# Changing a minibinder against a bacterial lipocalin-like protein

The target is a bacterial lipocalin-like domain-containing protein.

Target sequence: MKLPLFFLLLVTLSACNEGKSSDTVTEQEAQQDLALKLNGTWEMVGYYNYVNNKITDSFQPNLGYRQVKMYTDQKVMWSKNVPSDSSEWFGYGSYKQDNDELTETLEYGSEMMRRIIEEKHEFKYELVLEKNRFSQIEVDDEGNRLYSENYKRIE

Starting binder: MKELSKKARRILRKLYMAGGFPSFVIKQALELLKDADDVSEMREVVEDFAEKYFDDNLVDEAEEILQ

The predicted pose of the binder on its target:
């Protein structure tokens, strides 16, 4: 009447704890991944310029200027309202997010966008994504930051 | 890789403030301005963009920088 029976009960308790801990971590990671998605509606709030990967200047749009981007699971669309100017800018396409890289493949858009898409239809950015903000960063061929469009979530 | 001059950076800022151009259009201008060695070449870049994007005021808005 000794160690084997007592020892067996302790092992059972340890297994239960490991199972719970593992499931909890997996659920948290899935929730964090969902919380850090581009899905939703965003409005541009400003521009940054960079030197040596540091912000050196920040600008806000002129009064009445608006730029809105919308993302679904696989699609992107965006439009600009420029009150002082008759030019029209909008685009539609697909996107991929891979950690800190955003790739948008535009399919169609406003007249000027169609001309651009005929020459180049894939646009790559460095992405800095937070729950309620993101930066879409233009980089050179060496990966140095040039400038960014900065967005806040509105949905 | 050639860095932008101060004048070229100021031209890009004007494009943000005045034109409302998309970021990929600004990147095109930036890449062309990297190769511009003087004000005359910078003016050609601005004039080509004004024609391509039908923005007749673009050169006038950049004139303080291009002089």
């Amino acid at each position: 009447m000794k160690l084997p029976l007592f020892f067996l009960l302790l092992v059972t308790l340890s297994a239960c704890n490991e199972g719970k801990s593992s499931d909890t971590v997996t659920e948290q990671e899935a929730q964090q991944d969902l919380a850090l998605k581009l899905n939703g509606t965003w409005e541009m709030v400003g521009y940054y310029n960079y030197v040596n990967n540091k912000i050196t200047d920040s600008f806000q749009p002129n009064l009445g200027y608006r730029q809105v981007k919308m993302y679904t699971d696989q699609k992107v669309m965006w439009s600009k309202n420029v009150p002082s100017d008759s030019s029209e800018w909008f685009g539609y396409g697909s996107y991929k997010q891979d950690n800190d890289e955003l790739t948008e493949t535009l399919e169609y858009g406003s007249e000027m966008m169609r001309r651009i898409i005929e020459e180049k239809h894939e646009f790559k950015y460095e992405l800095v994504l937070e729950k309620n903000r993101f930066s879409q960063i233009e980089v050179d061929d060496e990966g140095n930051r040039l400038y960014s469009e900065n967005y806040k979530r509105i949905e | 890789m050639k860095e932008l001059s101060k004048k070229a950076r100021r031209i890009l800022r004007k494009l943000y403030m005045a034109g409302g151009f998309p970021s990929f259009v600004i990147k095109q201008a930036l890449e062309l301005l990297k190769d511009a060695d003087d004000v005359s070449e910078m003016r050609e870049v601005v004039e080509d963009f004004a024609e391509k994007y039908f923005d007749d005021n673009l050169v006038d808005e950049a004139e303080e920088i291009l002089q």

All structures and binding changes here are computational predictions, not laboratory observations.

## Gly19Ser/Phe54Asp

Does binding drop with Gly19Ser/Phe54Asp?

Result: No, predicted binding climbs sharply. Phe54 rests against target Met112 and Arg115; aspartate keeps the first contact and forms a salt bridge with the arginine. Ser19 adds a backbone hydrogen bond to target Trp89. Either change could explain the gain. This variant becomes the parent, the design on which further changes are made.

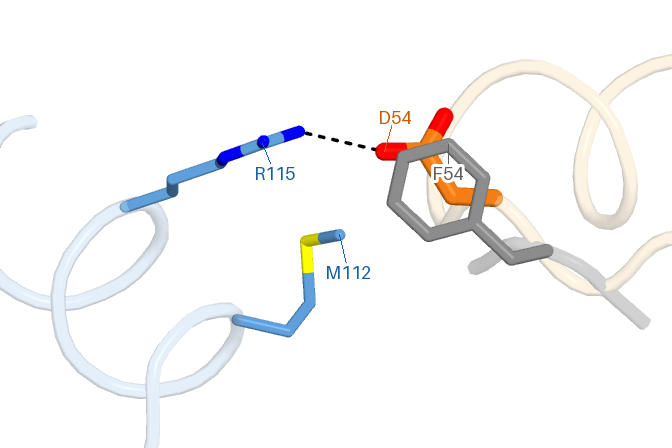
Phe54Asp beside target Met112 and Arg115, with the old side chain gray, the new one orange and target residues blue. The close-ups each come from a single predicted structure, whose polar contacts are dashed; some don't hold up in repeat predictions, and the text doesn't count them.

## Arg9Lys/Ser19His/Tyr53Met

Should we expect Arg9Lys/Ser19His/Tyr53Met to boost binding?

Result: No, expect a steep decline. In the parent, Arg9 grazes the target, Ser19's backbone bonds to target Trp89, and Tyr53 lies against target Met112 and Ile116. The variant cannot be placed reliably, so the cause is unclear.

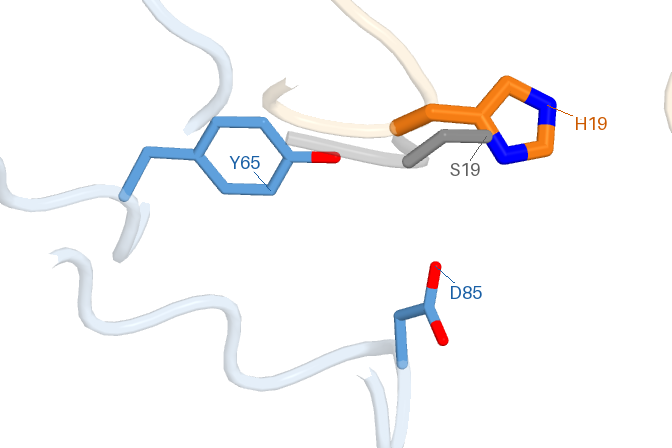
Ser19His with target Tyr65 and Asp85.

## Met17Ile/Gly20Tyr

Is binding gained or reduced with Met17Ile/Gly20Tyr?

Result: Reduced, in the prediction. Flexible Met17 reaches target Tyr47, Phe59, Pro61, Asn62 and Tyr65, while the shorter, branched isoleucine keeps only Phe59. Tyr20 picks up target Asn62, Tyr65 and Val82, but backbone bonds to target Ser84 and Trp89 disappear. The added ring apparently cannot repay these losses.

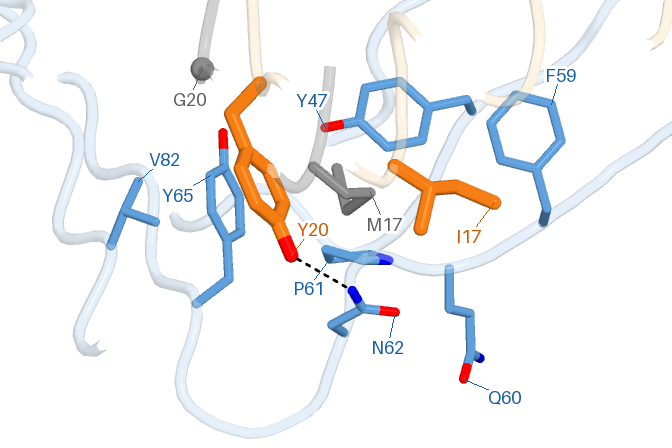
Met17Ile/Gly20Tyr among target Tyr47, Phe59, Asn62, Tyr65 and Val82.

## Leu12Gln/Tyr16Gln

Does Leu12Gln/Tyr16Gln weaken binding?

Result: No, predicted binding rises. Leu12 has no lasting contact, whereas Gln12 hydrogen-bonds to target Asn49 and touches target Tyr147. Gln16 keeps tyrosine's packing against target Tyr47 and Phe59 and adds a backbone bond to the former. The extra hydrogen bonds plausibly help, and both changes carry forward.

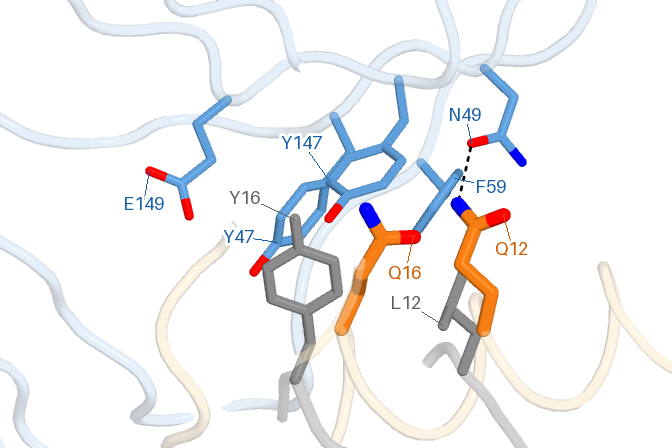
Leu12Gln/Tyr16Gln with target Tyr47, Asn49, Phe59 and Tyr147.

## Pro22Lys/Tyr53Ala

Is a boost likely from Pro22Lys/Tyr53Ala?

Result: No, expect much weaker binding. Lys22 retains proline's contact with target Trp89 and pairs with target Glu149, but approaches the like-charged target Lys69. Ala53 loses the tyrosine's hydrophobic contacts, and neighboring Asp54 loses its salt bridge. Repulsion and lost packing may both contribute.

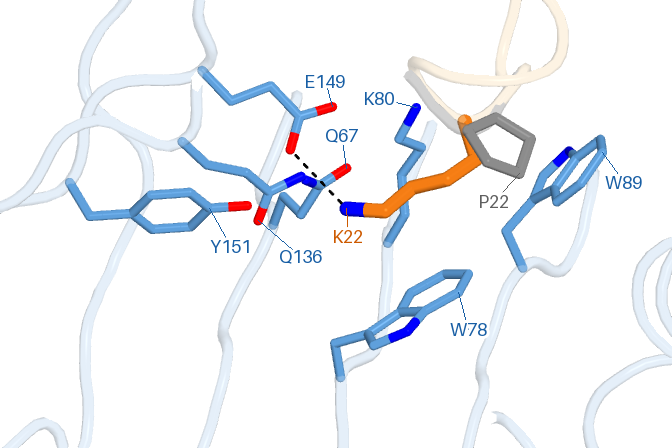
Pro22Lys near target Trp78, Trp89 and Glu149.

## Gln16Tyr/Phe21Lys/Lys52Glu

Does Gln16Tyr/Phe21Lys/Lys52Glu gain or lose binding?

Result: It loses heavily, as modelled. Tyr16 gives up the backbone bond to target Tyr47 but still packs there. Lys21 meets target Trp89 without phenylalanine's aromatic face. Reversing the charge at position 52 removes a salt bridge to target Glu119, and Asp54's bridge goes too. No single change can be blamed.

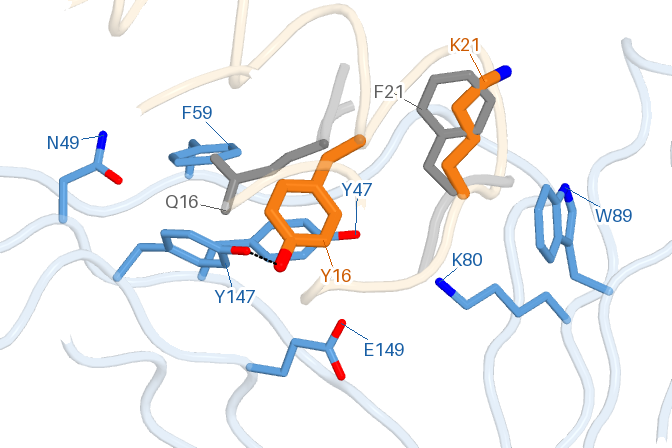
Gln16Tyr/Phe21Lys with target Tyr47, Lys80, Trp89 and Tyr147.

## Gln16Arg/Tyr53Met

Does binding fall with Gln16Arg/Tyr53Met?

Result: Yes, predicted binding falls steeply. The changes put a charge among target Tyr47, Phe59 and Tyr147 and remove the ring covering target Met112 and Ile116. Either might hurt, but there is no trustworthy model of the new contacts.

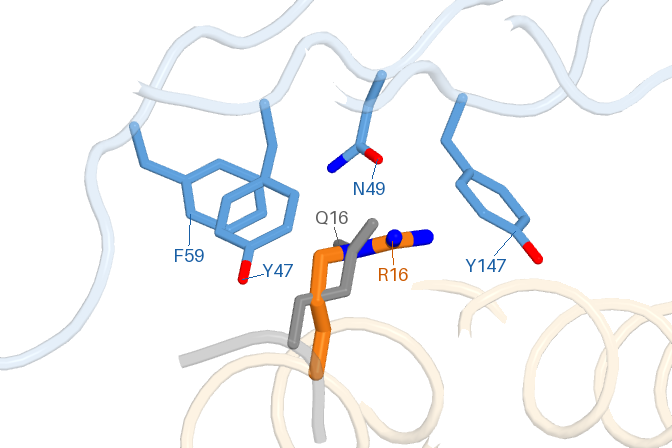
Gln16Arg with target Tyr47, Asn49, Phe59 and Tyr147.

## Phe24Ala/Met42Val

Should Phe24Ala/Met42Val strengthen binding?

Result: No, expect a decline. Phe24 nestles against target Met113, Ile116 and Phe123. Alanine reaches only the last, and the backbone bond to target Glu138 is lost. Binder position 42 makes no persistent target contact with either side chain, so any effect there is probably indirect.

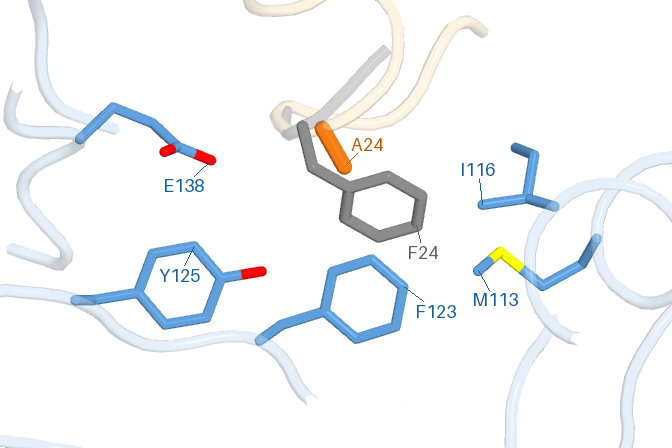
Phe24Ala beside target Met113, Ile116 and Phe123.

## Gly20Met/Tyr53Gln

Is binding gained or reduced with Gly20Met/Tyr53Gln?

Result: Greatly reduced, by prediction. Gly20's backbone bonds to target Lys80 and Trp89, in a loop that may need glycine's flexibility, and polar glutamine seems a poor substitute for Tyr53's ring. Without a dependable structure for the variant, both explanations remain tentative.

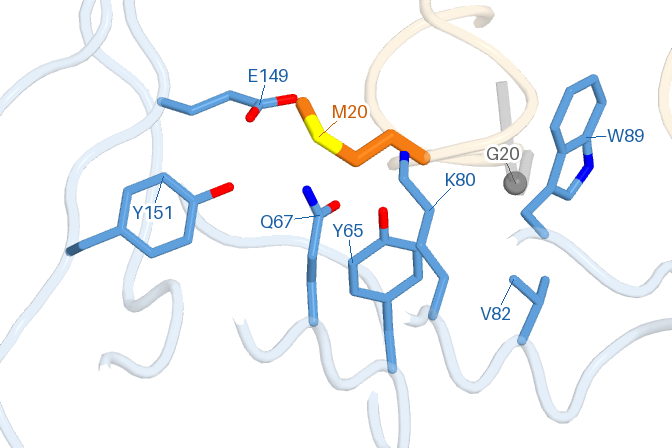
Gly20Met, overlaid on the parent's pose, near target Tyr65, Lys80 and Trp89.

## Phe24Ala/Leu30Ala

Does binding drop with Phe24Ala/Leu30Ala?

Result: No, predicted binding holds about steady, and the parent stays. Ala30 gives up only glancing contacts with target Leu146 and Tyr147. Ala24 again sheds packing, but this time keeps its backbone bond to target Glu138. Losing the ring therefore seems insufficient to explain the earlier decline.

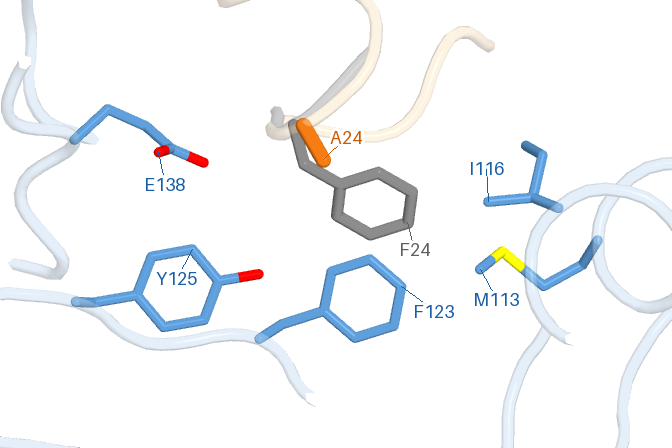
Phe24Ala with target Ile116, Phe123 and Glu138.

## Phe21Tyr/Lys27Met/Tyr53Phe

Can we expect a boost from Phe21Tyr/Lys27Met/Tyr53Phe?

Result: No, expect weaker binding. Both aromatic swaps preserve their contacts. Met27 packs much as lysine does, but loses the salt bridge to target Glu138 and the hydrogen bond to target Val139's backbone. The missing charged tip is the likeliest cause.

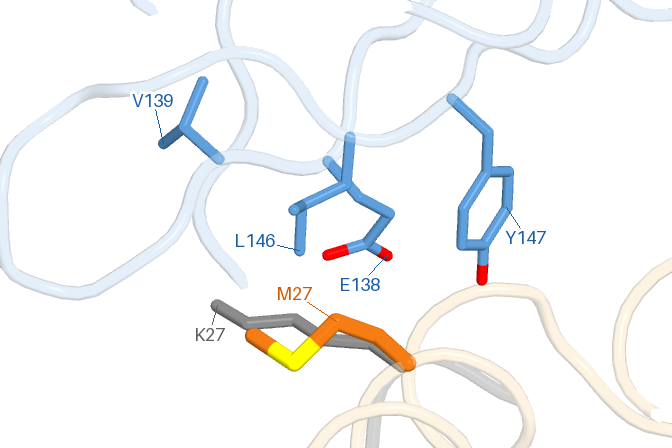
Lys27Met beside target Glu138, Val139, Leu146 and Tyr147.

## Gln16Arg/Lys52Glu

Does Gln16Arg/Lys52Glu raise or lower binding?

Result: It lowers predicted binding. Arg16 trades glutamine's backbone bond to target Tyr47 for a salt bridge with target Glu149, but sits near the positive target Lys80. Glu52 again forfeits the bridge to target Glu119. The overall exchange of charges appears unfavorable.

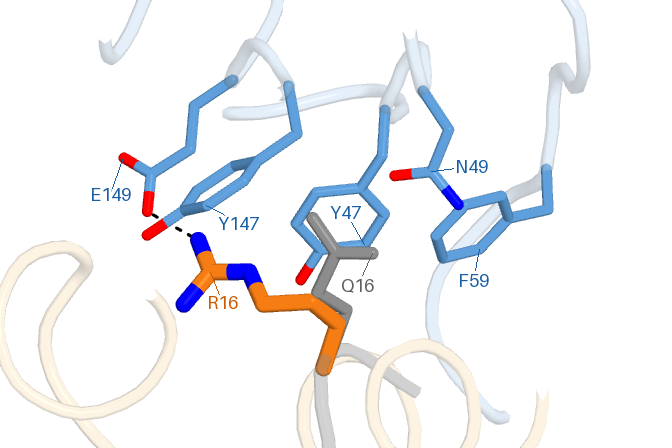
Gln16Arg with target Tyr47, Phe59 and Glu149.

## Leu15Met/Gln16Tyr/Phe24Tyr

Does Leu15Met/Gln16Tyr/Phe24Tyr weaken binding?

Result: No, predicted binding climbs greatly, making this the new parent. Tyr16 keeps glutamine's packing with target Tyr47 and Tyr147 and gains a hydrogen bond to target Glu149. Tyr24 holds target Ile116 and Phe123 while exchanging target Met113 for Lys120. Position 15 still has no stable contact. Tyr16 also appears in poorer designs, so the benefit may depend on the combination.

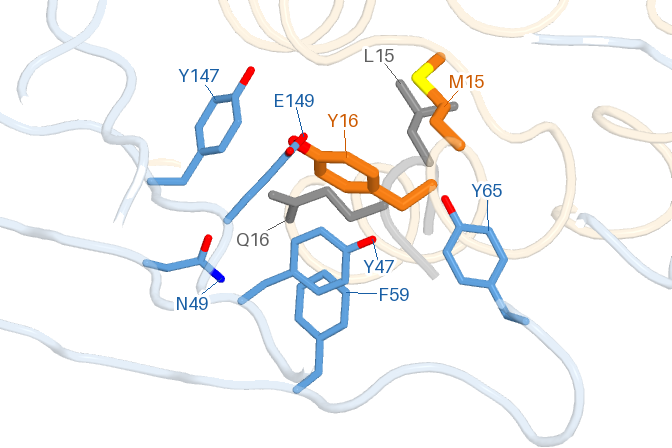
Leu15Met/Gln16Tyr with target Tyr47, Tyr147 and Glu149.

## Phe21Val/Val25Leu/Ile26Thr

Should we expect Phe21Val/Val25Leu/Ile26Thr to improve binding?

Result: No, a decline is predicted. Leu25 and Thr26 turn faint contacts into packing with target Ile116 and a hydrogen bond to target Tyr147, respectively. However, Val21 offers target Trp89 less surface than a ring, and binder Tyr16 loses target Glu149, which may outweigh those gains.

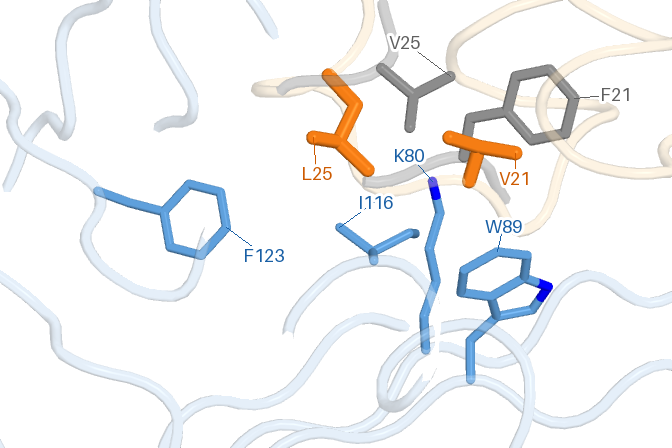
Phe21Val/Val25Leu near target Lys80, Trp89 and Ile116.

## Met17Gln/Asp55Asn

Is binding gained or reduced with Met17Gln/Asp55Asn?

Result: Reduced, as computed. Asn55 replaces a like-charge encounter with target Asp85 by a hydrogen bond, which looks helpful. Gln17 bonds to target Gln60 and Asn62 but abandons methionine's packing with target Tyr47, Pro61 and Tyr65, probably the larger effect.

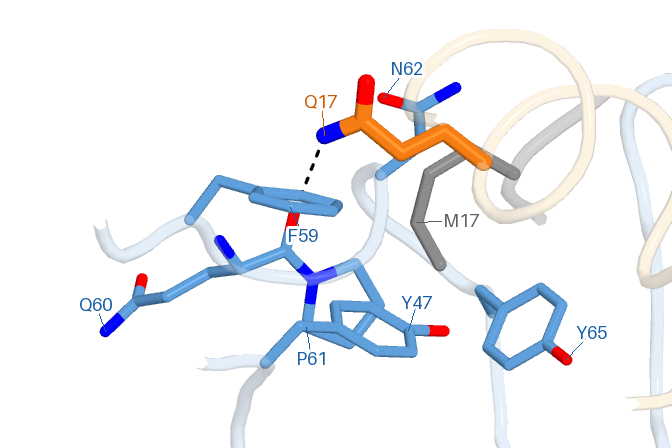
Met17Gln among target Tyr47, Gln60, Pro61, Asn62 and Tyr65.

## Arg13Ala/Met17His

Does binding drop with Arg13Ala/Met17His?

Result: Yes, predicted binding drops. Ala13 still touches target Phe59 but loses arginine's hydrogen bond to target Asn62. His17 keeps methionine's partners and adds hydrogen bonds, so the contacts do not readily explain the decline.

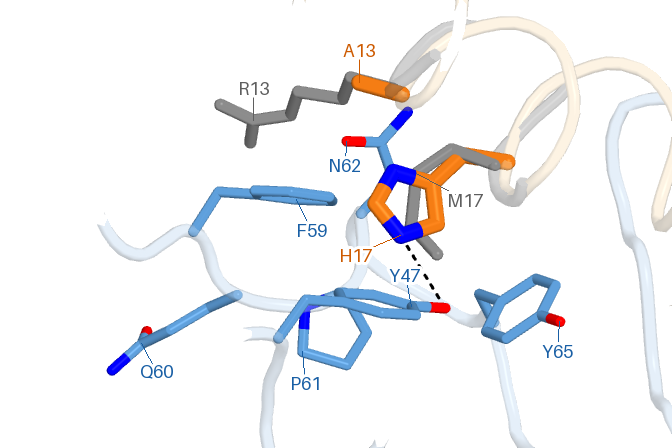
Arg13Ala/Met17His with target Tyr47, Phe59 and Asn62.

## The best design: Leu12Gln/Leu15Met/Gly19Ser/Phe24Tyr/Phe54Asp

The last parent ranks highest and is predicted to bind far better than the start. Its position 16 is back to the original tyrosine.

Final binder: MKELSKKARRIQRKMYMASGFPSYVIKQALELLKDADDVSEMREVVEDFAEKYDDDNLVDEAEEILQ

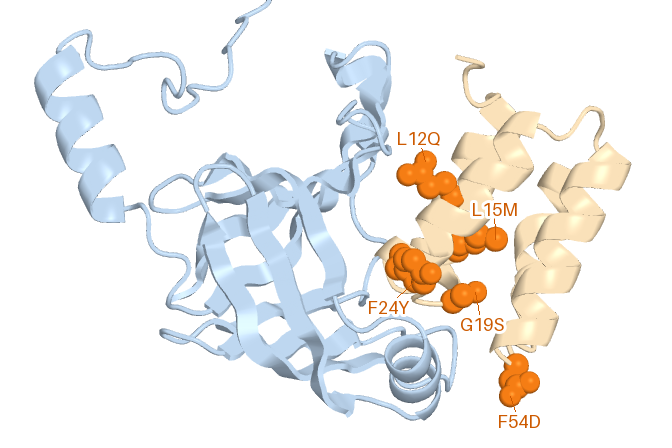
The final complex, with the target pale blue, the binder pale orange and side chains that differ from the start as orange spheres.

## What this target wants

The predictions favor broad hydrophobic contacts: binder Met17 against target Tyr47, Pro61 and Tyr65, a ring at binder position 21 beside Pro22 against target Trp89, and another ring at position 53 over target Met112 and Ile116. The best combination has tyrosines at binder positions 16 and 24, although glutamine and alanine, respectively, work in some settings.

They also favor polar partners around that packing: binder Gln12 for target Asn49, binder Arg13 for target Asn62, and binder Ser23 and positive Lys27 for target Glu138. Small residues at binder positions 19 and 20 seem to suit the backbone bonds to target Trp89 and Lys80.

Because the changes come in groups, the cautions are inferences. In the binder, avoid bulk at 20, branched or polar replacements at 17, positive charge at 16, 21 or 22, glutamate at 52, and losing either the charge at 27 or the ring at 53.